Q: What chemical problem does this site on the addiction module antitoxin from Pseudomonadota pose?

A: It mixes aromatic and small nonpolar side chains with many acidic ones, so a binder must cover greasy surface amid negative charge. The structures here are modeled, and every effect on binding is a prediction drawn from them.

Q: The target sequence is: MAKEVFSRFDAADYLKTNEDIAAFLDAAMEEGGDDPEYIAVVLGTIARARNMSQLARDTGLSREGLSRALSGNGNPTMATLMKVAKALDLKIQVVPAVSAGAASNVPEHSTAS

The starting binder, a two-helix minibinder, is: SKKEELKELYRDFEEEAEEFANELAEEEEEDKSPSAKRKRRIYLKEFKAIKKFFEKRLAEEEED

Predicted complex (target, then binder):
Amino acid sequence: MAKEVFSRFDAADYLKTNEDIAAFLDAAMEEGGDDPEYIAVVLGTIARARNMSQLARDTGLSREGLSRALSGNGNPTMATLMKVAKALDLKIQVVPAVSAGAASNVPEHSTAS
Amino acid sequence: SKKEELKELYRDFEEEAEEFANELAEEEEEDKSPSAKRKRRIYLKEFKAIKKFFEKRLAEEEED
Repeated sequence: MAKEVFSRFDAADYLKTNEDIAAFLDAAMEEGGDDPEYIAVVLGTIARARNMSQLARDTGLSREGLSRALSGNGNPTMATLMKVAKALDLKIQVVPAVSAGAASNVPEHSTAS
Repeated sequence: SKKEELKELYRDFEEEAEEFANELAEEEEEDKSPSAKRKRRIYLKEFKAIKKFFEKRLAEEEED
């Protein structure tokens, strides 16, 4: 038996519900929303927590291709990341960095009930 | 109960986190290449994110 199955920490193992995924995403963006490799890894974690096979079907990628694109080492195109985000019911937006410090009073009353 | 399930998941996470931290420390001594350092930073960021997730979820369940 190979001891080669390296038990690497996988955040997806701990995300059981859509609420878990939303909370994880919020925390992840606080930690490093500016890092494209990290963003790809975060999307990959969410994909594994939901259904990698369904995501592959929805994006038109093979499961291996999707896994490589979201590994943080695959260098995915923006088009690929947008397809993935849309299929995960997420939206990628560019927001002004100026609001981060000066407009912290922007209310977070969202569409959540 | 959901509270007990969450506590078990957090304990499993803490055990995995300890092993992960030990592995990172060993890798840092053995491989100082820029690509390896970048991968370790990414994993640390994700580790911090899931830790925050657990802290929030446990706080919600601990209210009662």

Each variant is compared with the incumbent, the best design so far. What happens to binding in the E16Q+R57L variant?

A: It likely stays put. Q16 only grazes the target, as E16 does, and L57 in helix 2 gives up a salt bridge to target D20, which seems dispensable. The start remains the incumbent.

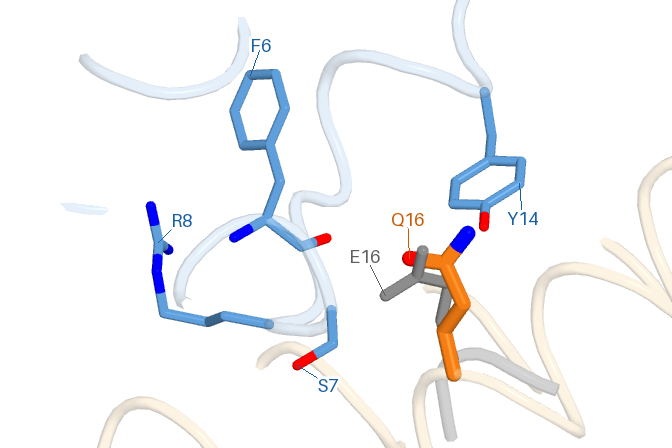
E16Q near target F6, S7, R8 and Y14, with the old side chain gray, the new one orange and target residues blue. In every panel, a dashed line is a polar contact in that particular model; a bond that most other predictions lack is treated as absent in the text.

Q: What happens when the binder carries E18K+E46Q+I50T?

A: Binding probably improves, making this the incumbent. In helix 2, Q46 keeps the hydrogen bond to target T45 and adds one to Y38; a neutral amide may suit this partly nonpolar spot better than a carboxylate. T50 keeps target F9 but loses Y14, and K18 makes no lasting contact. No mutation can be credited alone.

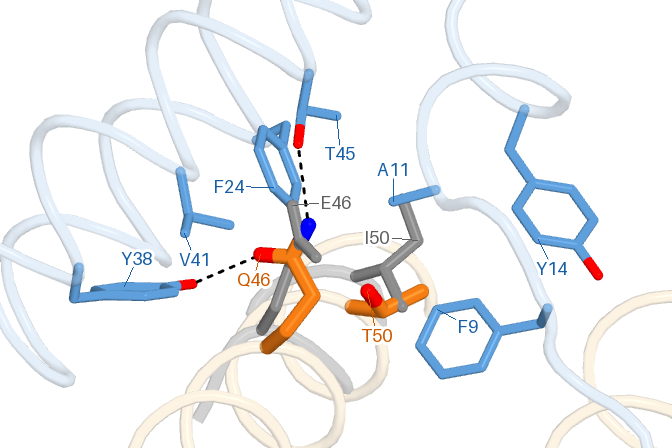
E46Q and I50T among target F9, Y14, F24, Y38 and T45.

Q: With R38Q+Q46P+F47I+T50V, would the binder be expected to hold the target more firmly?

A: No, far less firmly, by prediction, and no reliable pose emerges. Proline plausibly disrupts helix 2 while removing Q46's hydrogen bonds, and Q38 cannot keep the salt bridge to target E37.

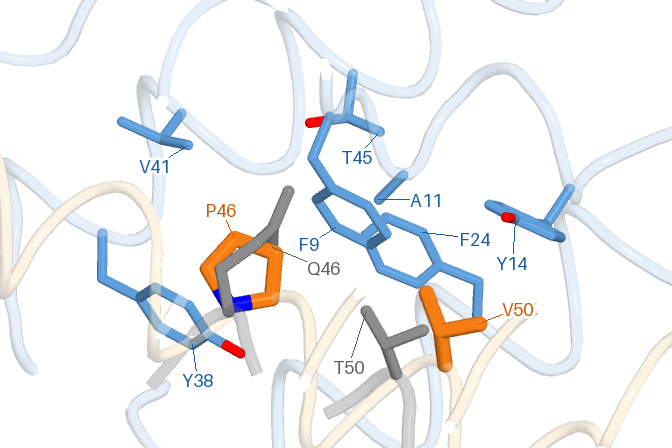
Q46P and T50V near target F9, F24, Y38 and T45.

Q: After E23I+T50D+R57E, is the binder predicted to bind more or less avidly?

A: Much less avidly, it seems. I23 settles against target F6, but D50 puts a charge against target F9, E57 faces the like charge of target D20, and Q46 loses its hydrogen bonds. Both new acids look misplaced.

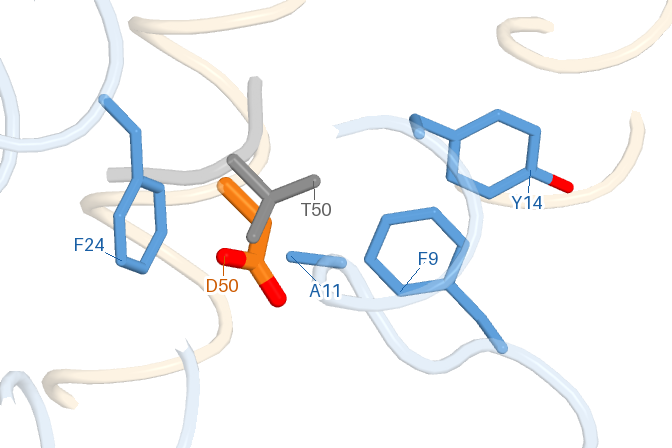
T50D beside target F9, A11, Y14 and F24.

Q: What happens to binding in the E16S+F20K+F53M+R57L variant?

A: It likely goes up, and this becomes the incumbent. S16 and K20 in helix 1 both meet target F9. M53 takes over phenylalanine's contacts with target L15, D20, A23 and F24, while L57 trades its salt bridge for packing against target D20 and A23. The mutations' shares are unresolved.

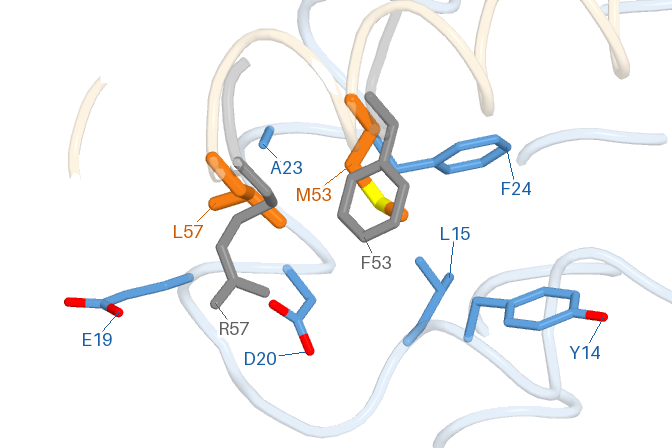
F53M and R57L against target L15, D20, A23 and F24.

Q: And when the binder carries E30I+L57R?

A: Binding probably stays level, so the incumbent stands. R57 restores the bridge to target D20, though bridges from binder K2 and R41 vanish, and I30 stays clear of the target. Arginine and leucine seem comparable at 57.

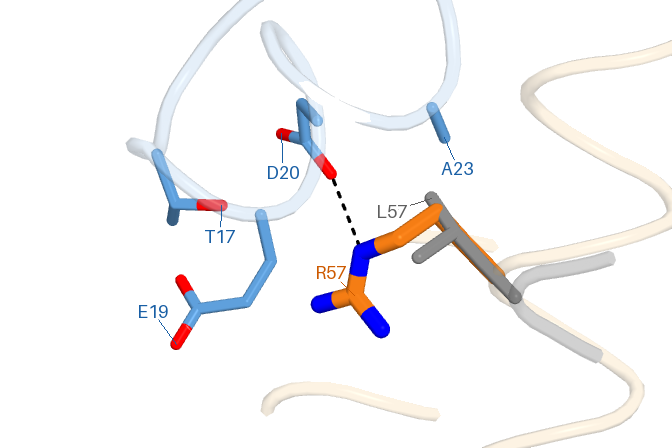
L57R near target E19, D20 and A23.

Q: Would E19D+F54L give a firmer hold?

A: No, a weaker one is predicted. Binder position 19 has no stable contact either way. L54 still meets target Y14, but may cover it less well than an aromatic ring does, and binder K20 loses target F9.

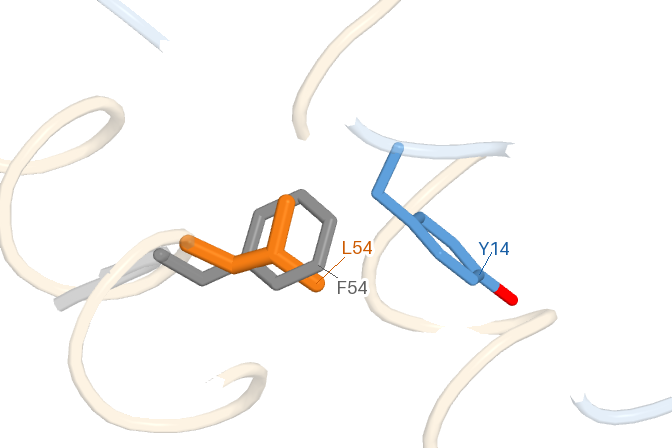
F54L next to target Y14.

Q: After D12Y+E19K+E23Q+R41K, is the predicted binding more or less avid?

A: Less avid, it seems. Y12 touches target Y14 without aspartate's hydrogen bond, and K41 loses arginine's bridges to target D35 and E37. K19 and Q23 offer little contact, so the lost polar links may be the cost.

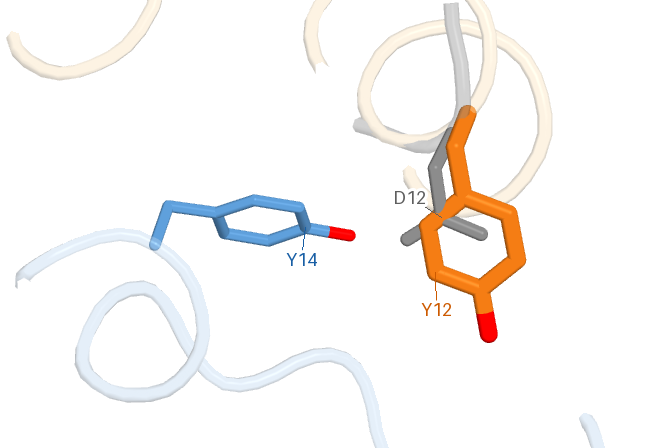
D12Y next to target Y14.

Q: What happens in the S16A+R41E+Q46D+K56Q variant?

A: Binding likely goes down. The shorter D46 keeps target Y38 but loses A11, F24 and the T45 hydrogen bond. E41 and Q56 forfeit bridges to target D35, E37 and D26, and A16 only brushes the target. The added negative charge probably also hurts on this acidic surface.

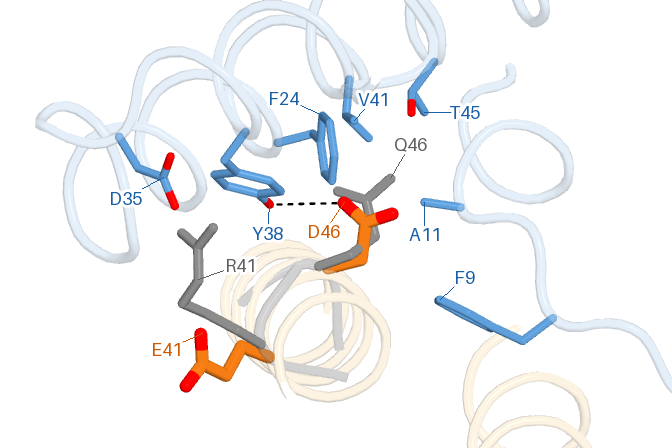
Q46D and R41E near target F24, D35, Y38 and T45.

Q: What if the binder carries A17Y+I42L+A49Y+K52T?

A: Binding probably deteriorates sharply, with no trustworthy pose. In the incumbent, A17 lies against target F9 and A49 against target F24, A27 and A28, where tyrosines may not fit. T52 also cannot bridge to target E30 and E31.

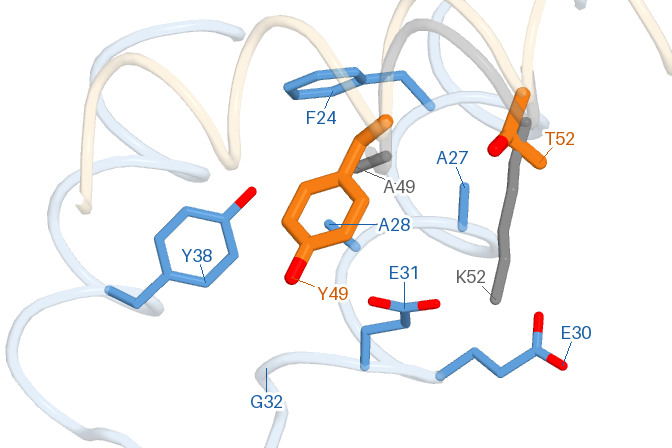
A49Y and K52T near target F24, A27, A28, E30 and E31.

Q: Would F13M+S16G+Y43D+F54Y hold the target more firmly?

A: No, the predicted hold is far weaker. F13 rests against target F9 and Y14, whereas M13 merely skims F9. G16, D43 and the unchanged K20 all lose that ring, though Y54 keeps target Y14. Uncovering F9 is a plausible cause, and glycine may also loosen helix 1.

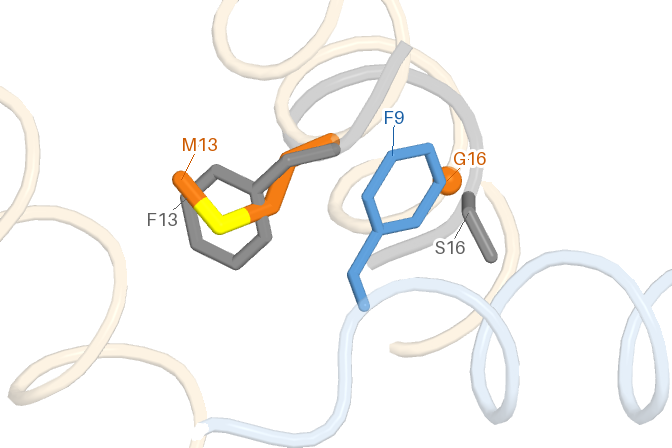
F13M and S16G near target F9, with the old binder laid onto the new pose.

Q: After K2R+F47I, is the binder expected to bind more or less avidly?

A: More avidly, it seems, giving a new incumbent. R2 in helix 1 bridges to target D20 as well as E19. I47 in helix 2 reaches target F9, which F47 does not steadily touch in the previous incumbent. The gain comes despite binder R41 losing its bridges.

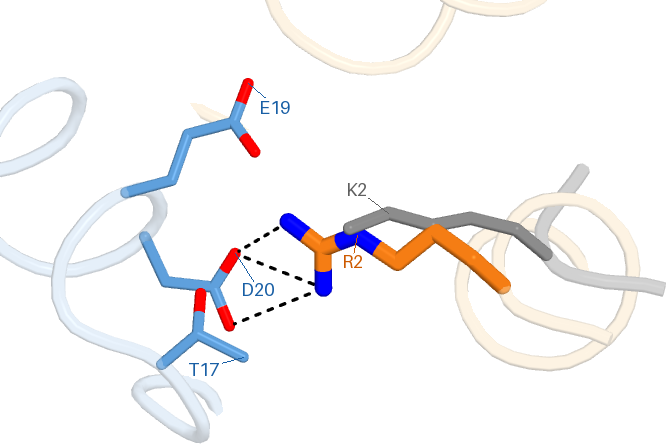
K2R near target T17, E19 and D20.

Q: What happens in the F13E+K56R+L57D variant?

A: Binding likely goes far down, and the pose becomes uncertain. E13 puts a charge where phenylalanine covers target F9 and Y14, and D57 would sit by target E19 and D20. Both look costlier than R56, which conserves the charge facing target D26.

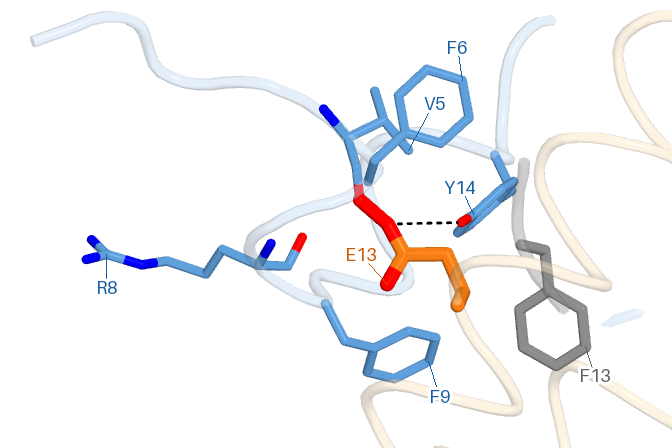
F13E near target F6, R8, F9 and Y14.

Q: What happens to binding with E30R+Y43H+L57I?

A: It probably stays level, and the incumbent remains. I57 keeps leucine's contacts with target D20 and A23, H43 gives up only a faint touch on target F9, and R30 stays out of contact. These positions appear fairly tolerant.

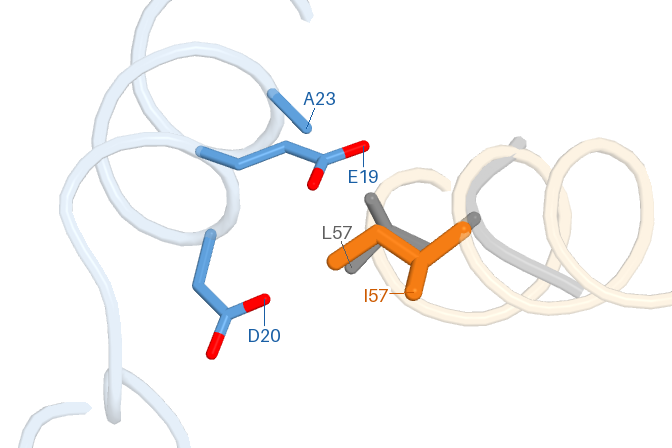
L57I against target E19, D20 and A23.

Q: Would L9I+K52E tighten the hold?

A: No, it is expected to loosen. K52 bridges to target E30 and E31, so glutamate presumably turns attraction into repulsion. I9 also loses leucine's contact with target K16 while keeping Y14.

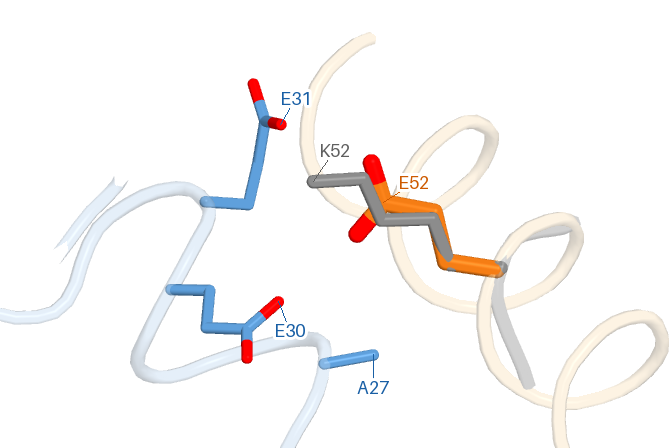
K52E facing target A27, E30 and E31.

Q: After L9Y+E30L+M53L, is the modeled binding more or less avid?

A: Much less avid, it seems. L53 keeps target D20, A23 and F24 but misses L15, which both methionine and phenylalanine reach, so reach may matter. Y9 also loses target K16, leaving the blame uncertain; L30 makes no stable contact.

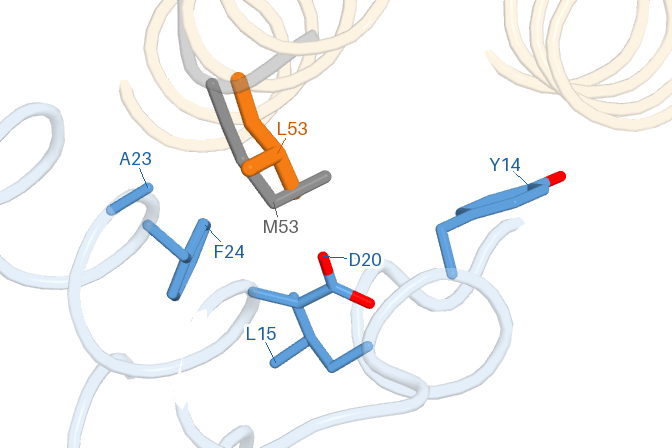
M53L near target L15, D20, A23 and F24.

Q: What happens in the R2A+Y43T variant?

A: Binding likely stays put, and the incumbent is kept. A2 drops the bridges to target E19 and D20, and T43 loses a marginal contact with target F9. This hints that the earlier K2R+F47I gain owes more to I47.

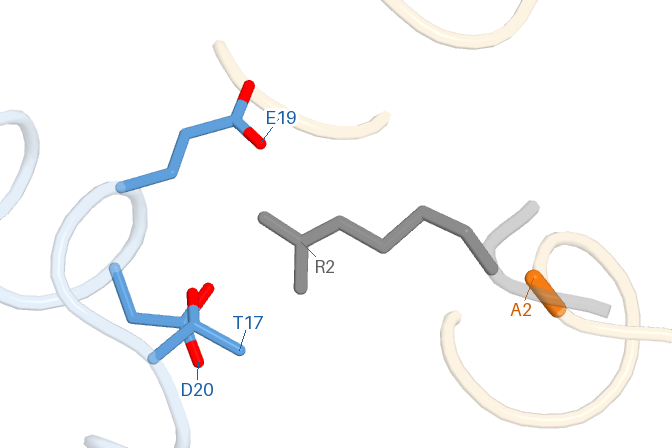
R2A near target T17, E19 and D20.

Q: What if the binder carries S16A+N22E+S35R+K48R?

A: Binding probably improves, and this becomes the incumbent. R48 in helix 2 adds a salt bridge to target E31, which lysine only rests against. A16 touches the target lightly, like serine, but may steady helix 1; E22 and R35 make no lasting contact. The bridge is a plausible contributor, though not isolated.

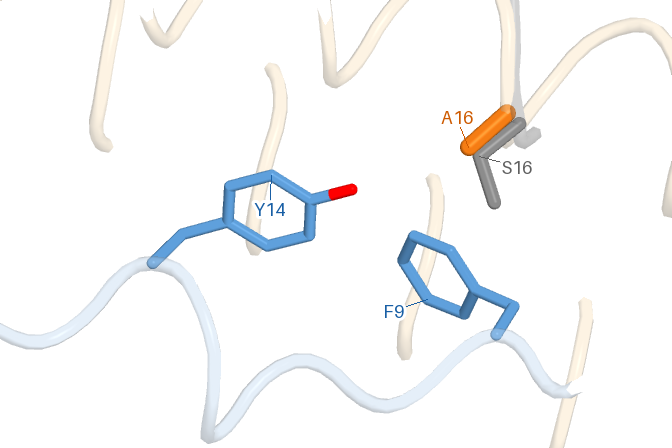
S16A near target F9 and Y14.

Q: Would K3L+D12R+R38K+Q46A hold the target more firmly?

A: No, far less firmly, the prediction says. A46 loses glutamine's hydrogen bonds to target Y38 and T45 and its packing against V41, the likeliest cause. K38 still bridges to target E37 and adds D35, while L3 and R12 change little in contact.

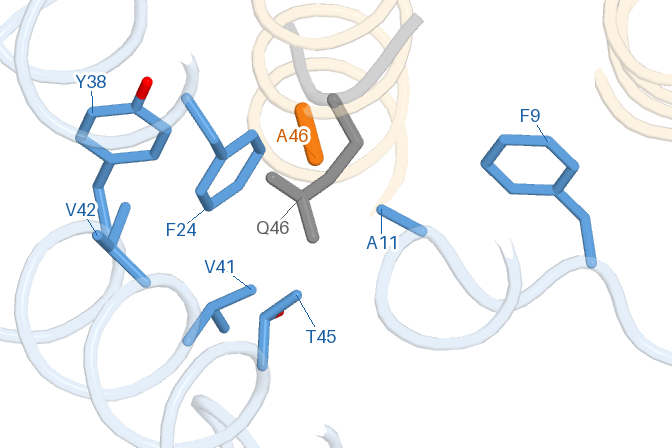
Q46A near target F24, Y38, V41 and T45.

Q: Which design is best overall?

A: The one that accumulates E18K+E46Q+I50T, E16S+F20K+F53M+R57L, K2R+F47I and S16A+N22E+S35R+K48R. It is predicted to bind far better than the start, with a confidently modeled interface.

Its sequence is: SRKEELKELYRDFEEAAKEKAEELAEEEEEDKSPRAKRKRRIYLKQIRATKKMFEKLLAEEEED

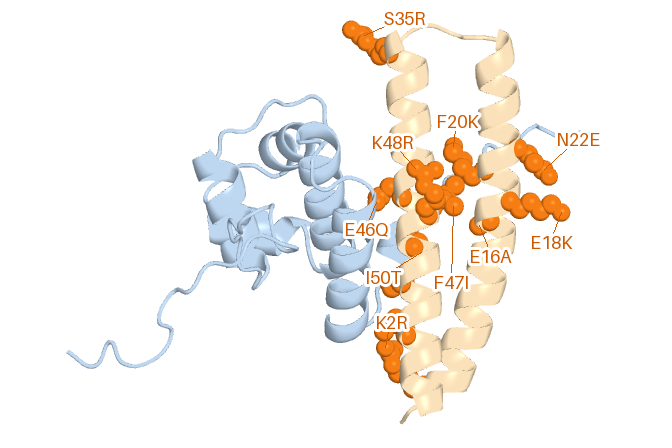
The final complex, target pale blue and binder pale orange, with side chains that differ from the start as orange spheres.

Q: What does this target want from a binder?

A: The predictions favor nonpolar cover for target F9 and Y14, supplied chiefly by binder F13, I47 and F54, with T50 alongside. Along helix 2, they favor glutamine at 46 to hydrogen bond with target Y38 and T45, a small residue at 49 against target F24, A27 and A28, and a side chain such as methionine at 53 that reaches target L15. Binder R38, K45, R48, K52 and K56 pair with the surrounding acids, while the bridges from positions 2 and 57 seem optional.

They disfavor acids at binder positions 13, 46, 50, 52 and 57, bulk at 49, and proline or a short side chain at 46. Because the mutations come in groups, these position-by-position preferences remain inferences.